# Mutating a minibinder against a group II intron maturase

The target is a group II intron maturase family protein from Clostridia.

Target sequence: MDFSFYTKENEVRIRIHEKSIKRFKEKVREITNRNKGISMENRIKRLNQITTGWVNYFGLADAKSIMKTLDEWIRRRLRACIWKQWKKIKTKHDNLVKLGVEEQKAWEYANTRKGYWRISNSPILNKTLTNKYFESIGYKSLSQRYLIVHNS

Starting binder: MDLPSKLLAFLFKVAKDFPQITGDVYQMKIDLYNYKKDKSKKNIRRLIKILEKIDDKLMTIKEDEPNNADVLEASDMMVSVLMELERELAQ

In silico complex, binder last:
Amino acid sequence: MDFSFYTKENEVRIRIHEKSIKRFKEKVREITNRNKGISMENRIKRLNQITTGWVNYFGLADAKSIMKTLDEWIRRRLRACIWKQWKKIKTKHDNLVKLGVEEQKAWEYANTRKGYWRISNSPILNKTLTNKYFESIGYKSLSQRYLIVHNS
Amino acid sequence: MDLPSKLLAFLFKVAKDFPQITGDVYQMKIDLYNYKKDKSKKNIRRLIKILEKIDDKLMTIKEDEPNNADVLEASDMMVSVLMELERELAQ
Repeated sequence: MDFSFYTKENEVRIRIHEKSIKRFKEKVREITNRNKGISMENRIKRLNQITTGWVNYFGLADAKSIMKTLDEWIRRRLRACIWKQWKKIKTKHDNLVKLGVEEQKAWEYANTRKGYWRISNSPILNKTLTNKYFESIGYKSLSQRYLIVHNS
Repeated sequence: MDLPSKLLAFLFKVAKDFPQITGDVYQMKIDLYNYKKDKSKKNIRRLIKILEKIDDKLMTIKEDEPNNADVLEASDMMVSVLMELERELAQ
């Protein structure tokens, strides 16, 4: 079942079925598994193919909120991938400084003992690996695509 | 008790509530035993590989239960253990 129905303000509306969201998340987890040895470029290409097709298919549903939530979740997973790719403390430091982080703070974060999921939503990574950053490396926003499809 | 052994014991505790990791935790037990007997690069790599597999499953659990204290603690221990093993592998 791809869609579910609900009533809002005495109107029957459609939304994406929870089972379909779960299957989509499983596909994204496979592509954004930080332990896979694929380049970020190829990861983004594969990710965009899946997300564009999914959004196109579900574009008629009432899904603005879930598309935004999925975007945030995917970017967080990608931040975890990037943190893994930087690997060494010095590389993490150098990349944070290059992204505008003050030298001392960059060392502090590069030496973190926090796990990937915790660091991927940290203030430092949210301020450096931003929505604009992901756009610059080719990530296609589900929310932006959804608005085009839903309103066309 | 050394940090990898502490992590293993804690992961068995986590597995009580999240049985999807149980098989991998048993494999970690084997790989940890072999690593302690022979700290070759082969055995270091095998231990790192199973730890990363477990950590990926912990990450999925945290997406669904973000405030589970045992899972969060295991994830923090995992970072420390993996950092140490990677340092040993580079030597």

All structures and binding outcomes here are computational predictions, and none has been measured.

## 1. D55→N

The binder's D55, on helix 3, forms a salt bridge with target R34. For D55→N, we'd expect far weaker binding than the starting design's. The mutant has no reliable bound structure. Asparagine keeps the size but drops the charge, so the charge is probably what matters.

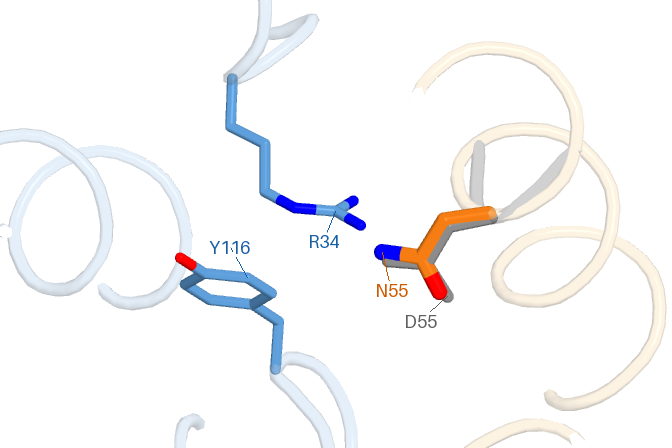
D55→N overlaid on the earlier pose near target R34 and Y116, with the old side chain gray, the new one orange and target residues blue. Dashes in these pictures mark polar contacts in a single prediction; a bond that most other predictions lack is treated as absent in the text.

## 2. E86→K

On binder helix 4, E86 pairs with target K87. E86→K is predicted to be strongly affinity-lowering. No convincing complex emerges, plausibly because the reversal turns an attraction into repulsion between lysines.

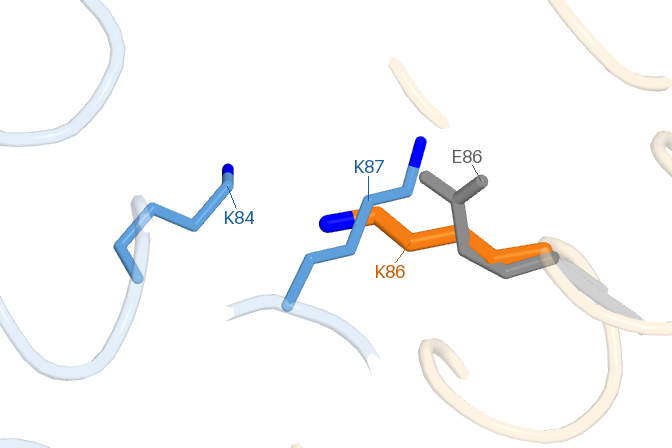
E86→K overlaid on the earlier pose, with target K84 and K87.

## 3. D56→E

D56, on binder helix 3, only grazes target N33, R34, N35 and R77. Compared with the starting design, D56→E is predicted to enhance affinity greatly.

E56 rests against target N33 and forms salt bridges with both R34 and R77, although binder E52 loses its packing with target N35. The extra methylene seems to bring the same charge within reach of both arginines. This becomes the best design so far.

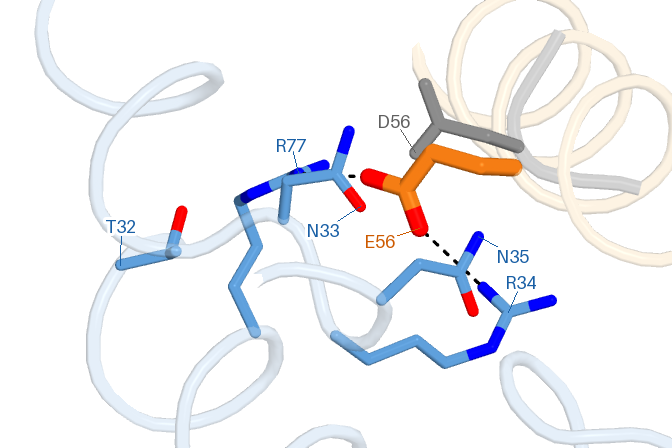
D56→E with target N33, R34, N35 and R77.

## 4. M59→F and V79→M

Binder M59 (helix 3) lies against target R77, A80 and W117, while binder V79 (helix 4) touches target R113. Together, these mutations severely hinder predicted binding and are not kept. With no trustworthy pose and two simultaneous changes, we can't blame either alone.

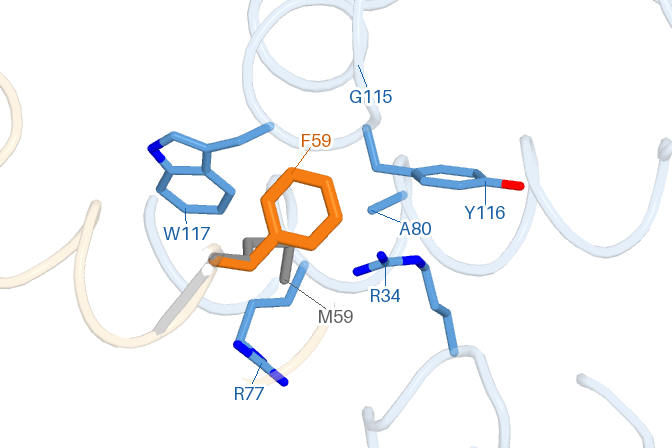
M59→F overlaid on the earlier pose, with target R77, A80, Y116 and W117.

## 5. T60→I

T60, on binder helix 3, contacts target R29. All told, T60→I is modelled to bind about as well as the best design so far. Isoleucine touches the same arginine, suggesting that the hydroxyl adds little. T60 stays.

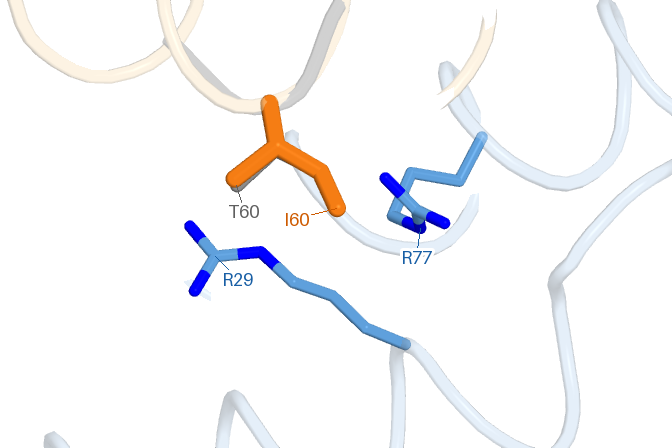
T60→I with target R29 and R77.

## 6. M59→E

This mutation puts an acid where binder M59 meets target R77, A80 and W117. Predicted binding is sharply diminished, and no dependable pose is found. Despite the nearby arginine, burying a carboxylate against alanine and tryptophan is probably costly.

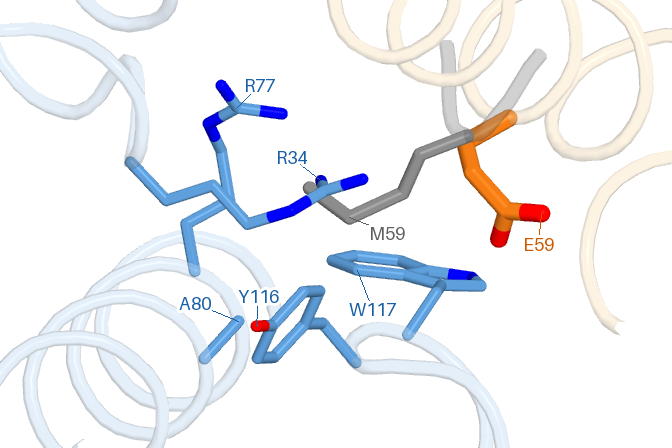
M59→E with target R77, A80 and W117.

## 7. M59→N

Here the same methionine, beside target R77, A80 and W117, becomes a neutral amide. We'd expect much weaker binding than for the best design so far. The complex is again uncertain; asparagine is likely too short and polar to cover this patch.

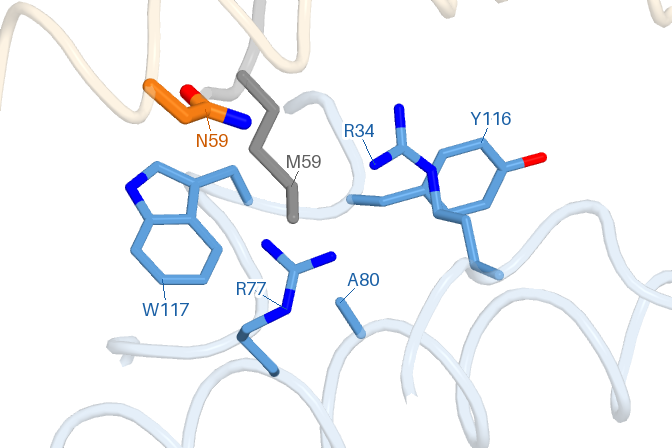
M59→N with target R77, A80 and W117.

## 8. V79→M

Binder V79, which touches only target R113, now changes alone. V79→M comes out as affinity-enhancing in the prediction and is carried forward.

M79 lies along target R113, K114, G115 and Y116, a stretch that a long, flexible side chain can presumably follow better than valine. Elsewhere, binder E56 and D76 gain hydrogen bonds to the backbones of target R34 and G115, respectively. Binder L72 now meets target R118, while binder M59 loses touch with target R77.

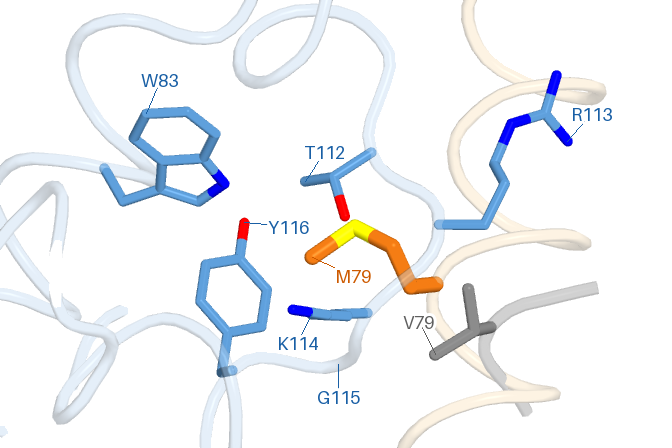
V79→M with target R113, K114, G115 and Y116.

## 9. M59→F and K62→L

Binder M59 now contacts target A80 and W117, and its helix 3 neighbor K62 also leans on that tryptophan. Compared with the best design so far, the pair is predicted to enhance affinity, and both mutations are kept.

F59 reaches target A80, Y116, W117 and S120, while L62 stays on W117. The binder loses the new E56 hydrogen bond, the L72 contact and a salt bridge from D64 to target R29, and its R87 ends up near target R113.

This sequence differs from mutant 4 only by K62→L, so leucine makes a large difference when F59 and M79 are present. Perhaps a nonpolar neighbor helps seat the ring, but the contacts don't settle why.

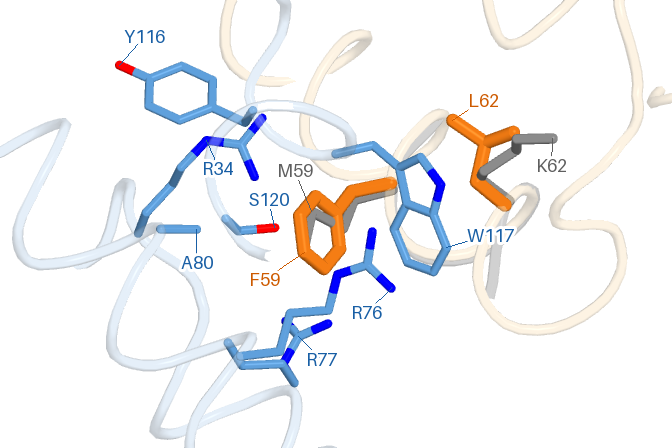
M59→F and K62→L with target A80, Y116, W117 and S120.

## 10. F59→Y

Binder F59 sits among target A80, Y116, W117 and S120. Adding a hydroxyl is roughly binding-neutral in the model. Y59 keeps the first three contacts and hydrogen-bonds to S120, which may just repay the cost of taking the hydroxyl out of water. F59 stays.

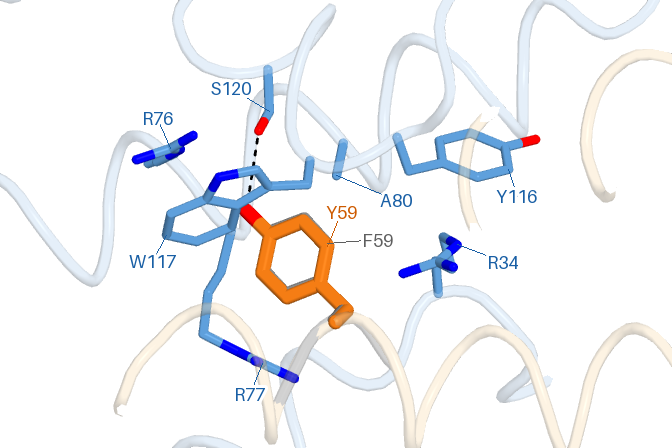
F59→Y with target A80, Y116, W117 and S120.

## 11. E56→I and L62→Y

Binder E56 touches target N33 and bridges R34 and R77, while binder L62 rests on target W117. Overall, this mutant is predicted to bind more weakly and is dropped.

I56 contacts target N33, R34 and N35 without salt bridges, and Y62 remains on W117. Among other shifts, binder D55 loses its backbone hydrogen bond to target R34, and binder D64 regains its bridge to target R29. The missing acid is a likely cause, though neither mutation is tested alone.

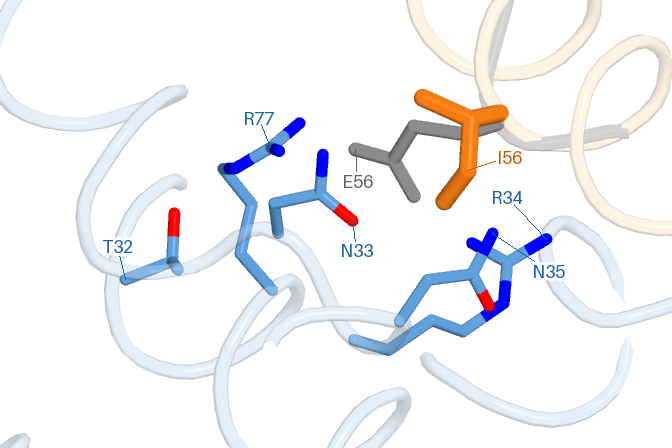
E56→I with target N33, R34, N35 and R77.

## 12. R87→E

R87, on binder helix 4, sits near the like-charged target R113. With R87→E, computed binding is essentially preserved. E87 finds no lasting partner, so the repulsion it removes was probably minor. R87 stays.

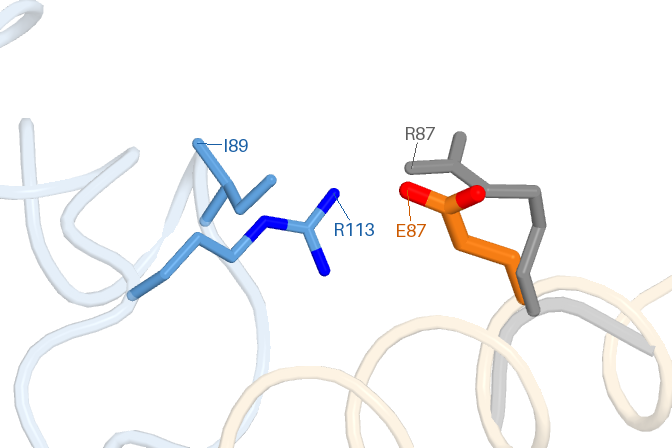
R87→E with target I89 and R113.

## 13. E63→V and D76→S

Binder E63 (helix 3) bridges target R29 and R77, hydrogen-bonds to W73, and lies against W73 and W117. Binder D76 (helix 4) pairs with target R118 and hydrogen-bonds to the G115 backbone. For this double mutant, we'd expect far weaker binding. It can't be placed reliably on the target. Losing two acids that face arginines is the likely reason, though their shares can't be separated.

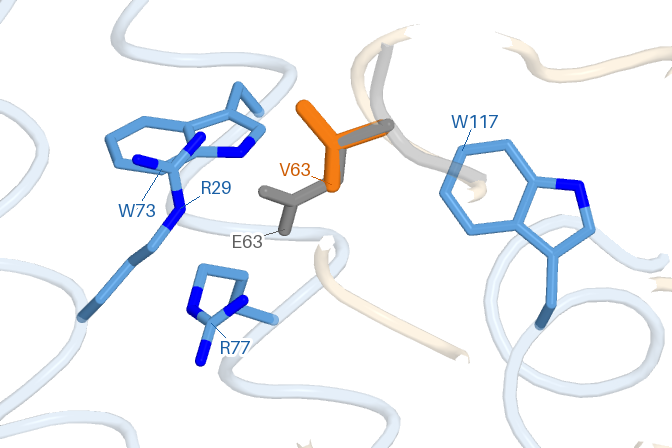
E63→V overlaid on the earlier pose, with target R29, W73, R77 and W117.

## 14. F59→L

Leucine replaces the binder ring that contacts target A80, Y116, W117 and S120. The prediction marks F59→L as strongly affinity-lowering. L59 only brushes target R34, R77, A80, Y116 and W117. Hydrophobicity alone seems insufficient without the reach of methionine or an aromatic ring.

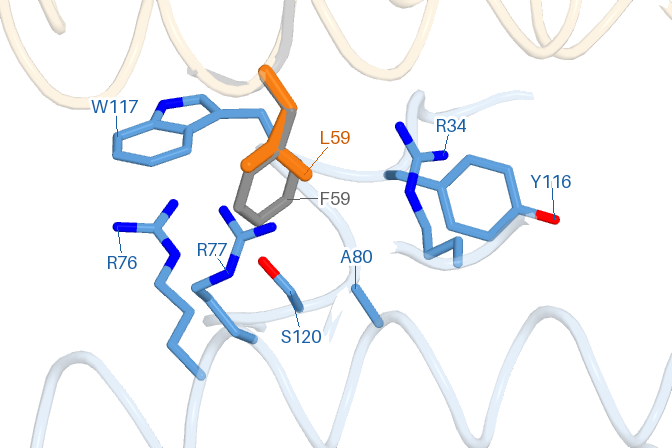
F59→L with target A80, Y116, W117 and S120.

## 15. D55→M

Binder D55 holds target R34 through a salt bridge and a backbone hydrogen bond. D55→M greatly hinders modelled binding, leaving no well-defined complex. As with asparagine, the lost negative charge is the simplest explanation.

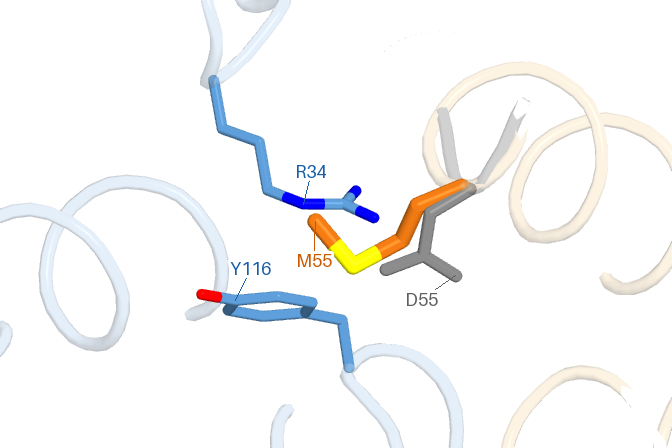
D55→M overlaid on the earlier pose, with target R34 and Y116.

## 16. A69→K

A69, on binder helix 4, has no consistent contact with the target. All told, A69→K is predicted to bind much the same. Lysine finds no partner either, presumably because it lies outside the interface. A69 stays.

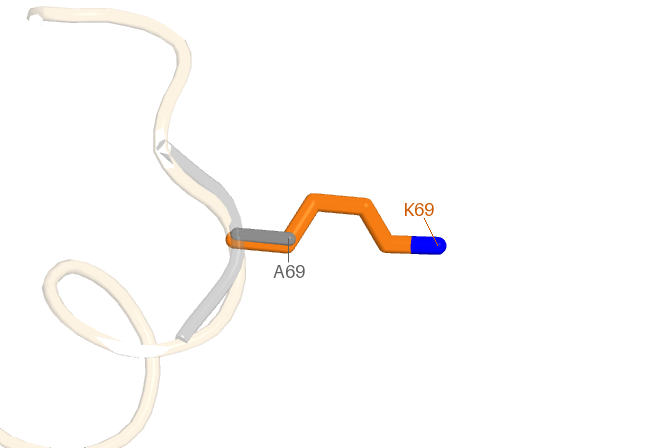
A69→K, with no target residue close enough to draw.

## What the target wants from a binder

The best design overall is mutant 9, carrying D56→E, M59→F, K62→L and V79→M. Its interface is modelled with confidence, and its predicted binding is far stronger than the starting design's.

Final binder: MDLPSKLLAFLFKVAKDFPQITGDVYQMKIDLYNYKKDKSKKNIRRLIKILEKIDEKLFTILEDEPNNADVLEASDMMMSVLMELERELAQ

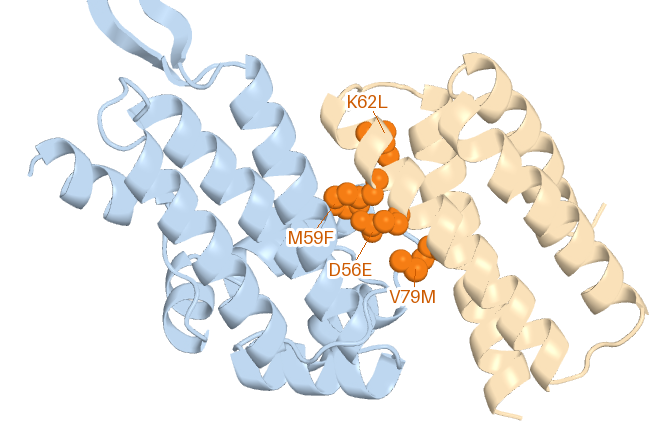
The final complex, with the target pale blue, the binder pale orange and side chains changed from the start as orange spheres.

The predictions favor acids placed to reach this target's basic residues. On the binder, that means D55 for target R34, the longer glutamate at 56 for R34 and R77, and E86 for K87. Binder E63 and D76 also look worth keeping, although they were only replaced together.

They also favor an aromatic ring, phenylalanine or tyrosine, at binder position 59 against target A80, Y116 and W117, provided leucine accompanies it at 62. Methionine at binder position 79 suits the target stretch from R113 to Y116.

They argue against neutralizing binder position 55, reversing the charge at 86, or putting glutamate, asparagine or leucine at 59. Positions 60, 69 and 87 tolerate the mutations tried, with no clear predicted gain.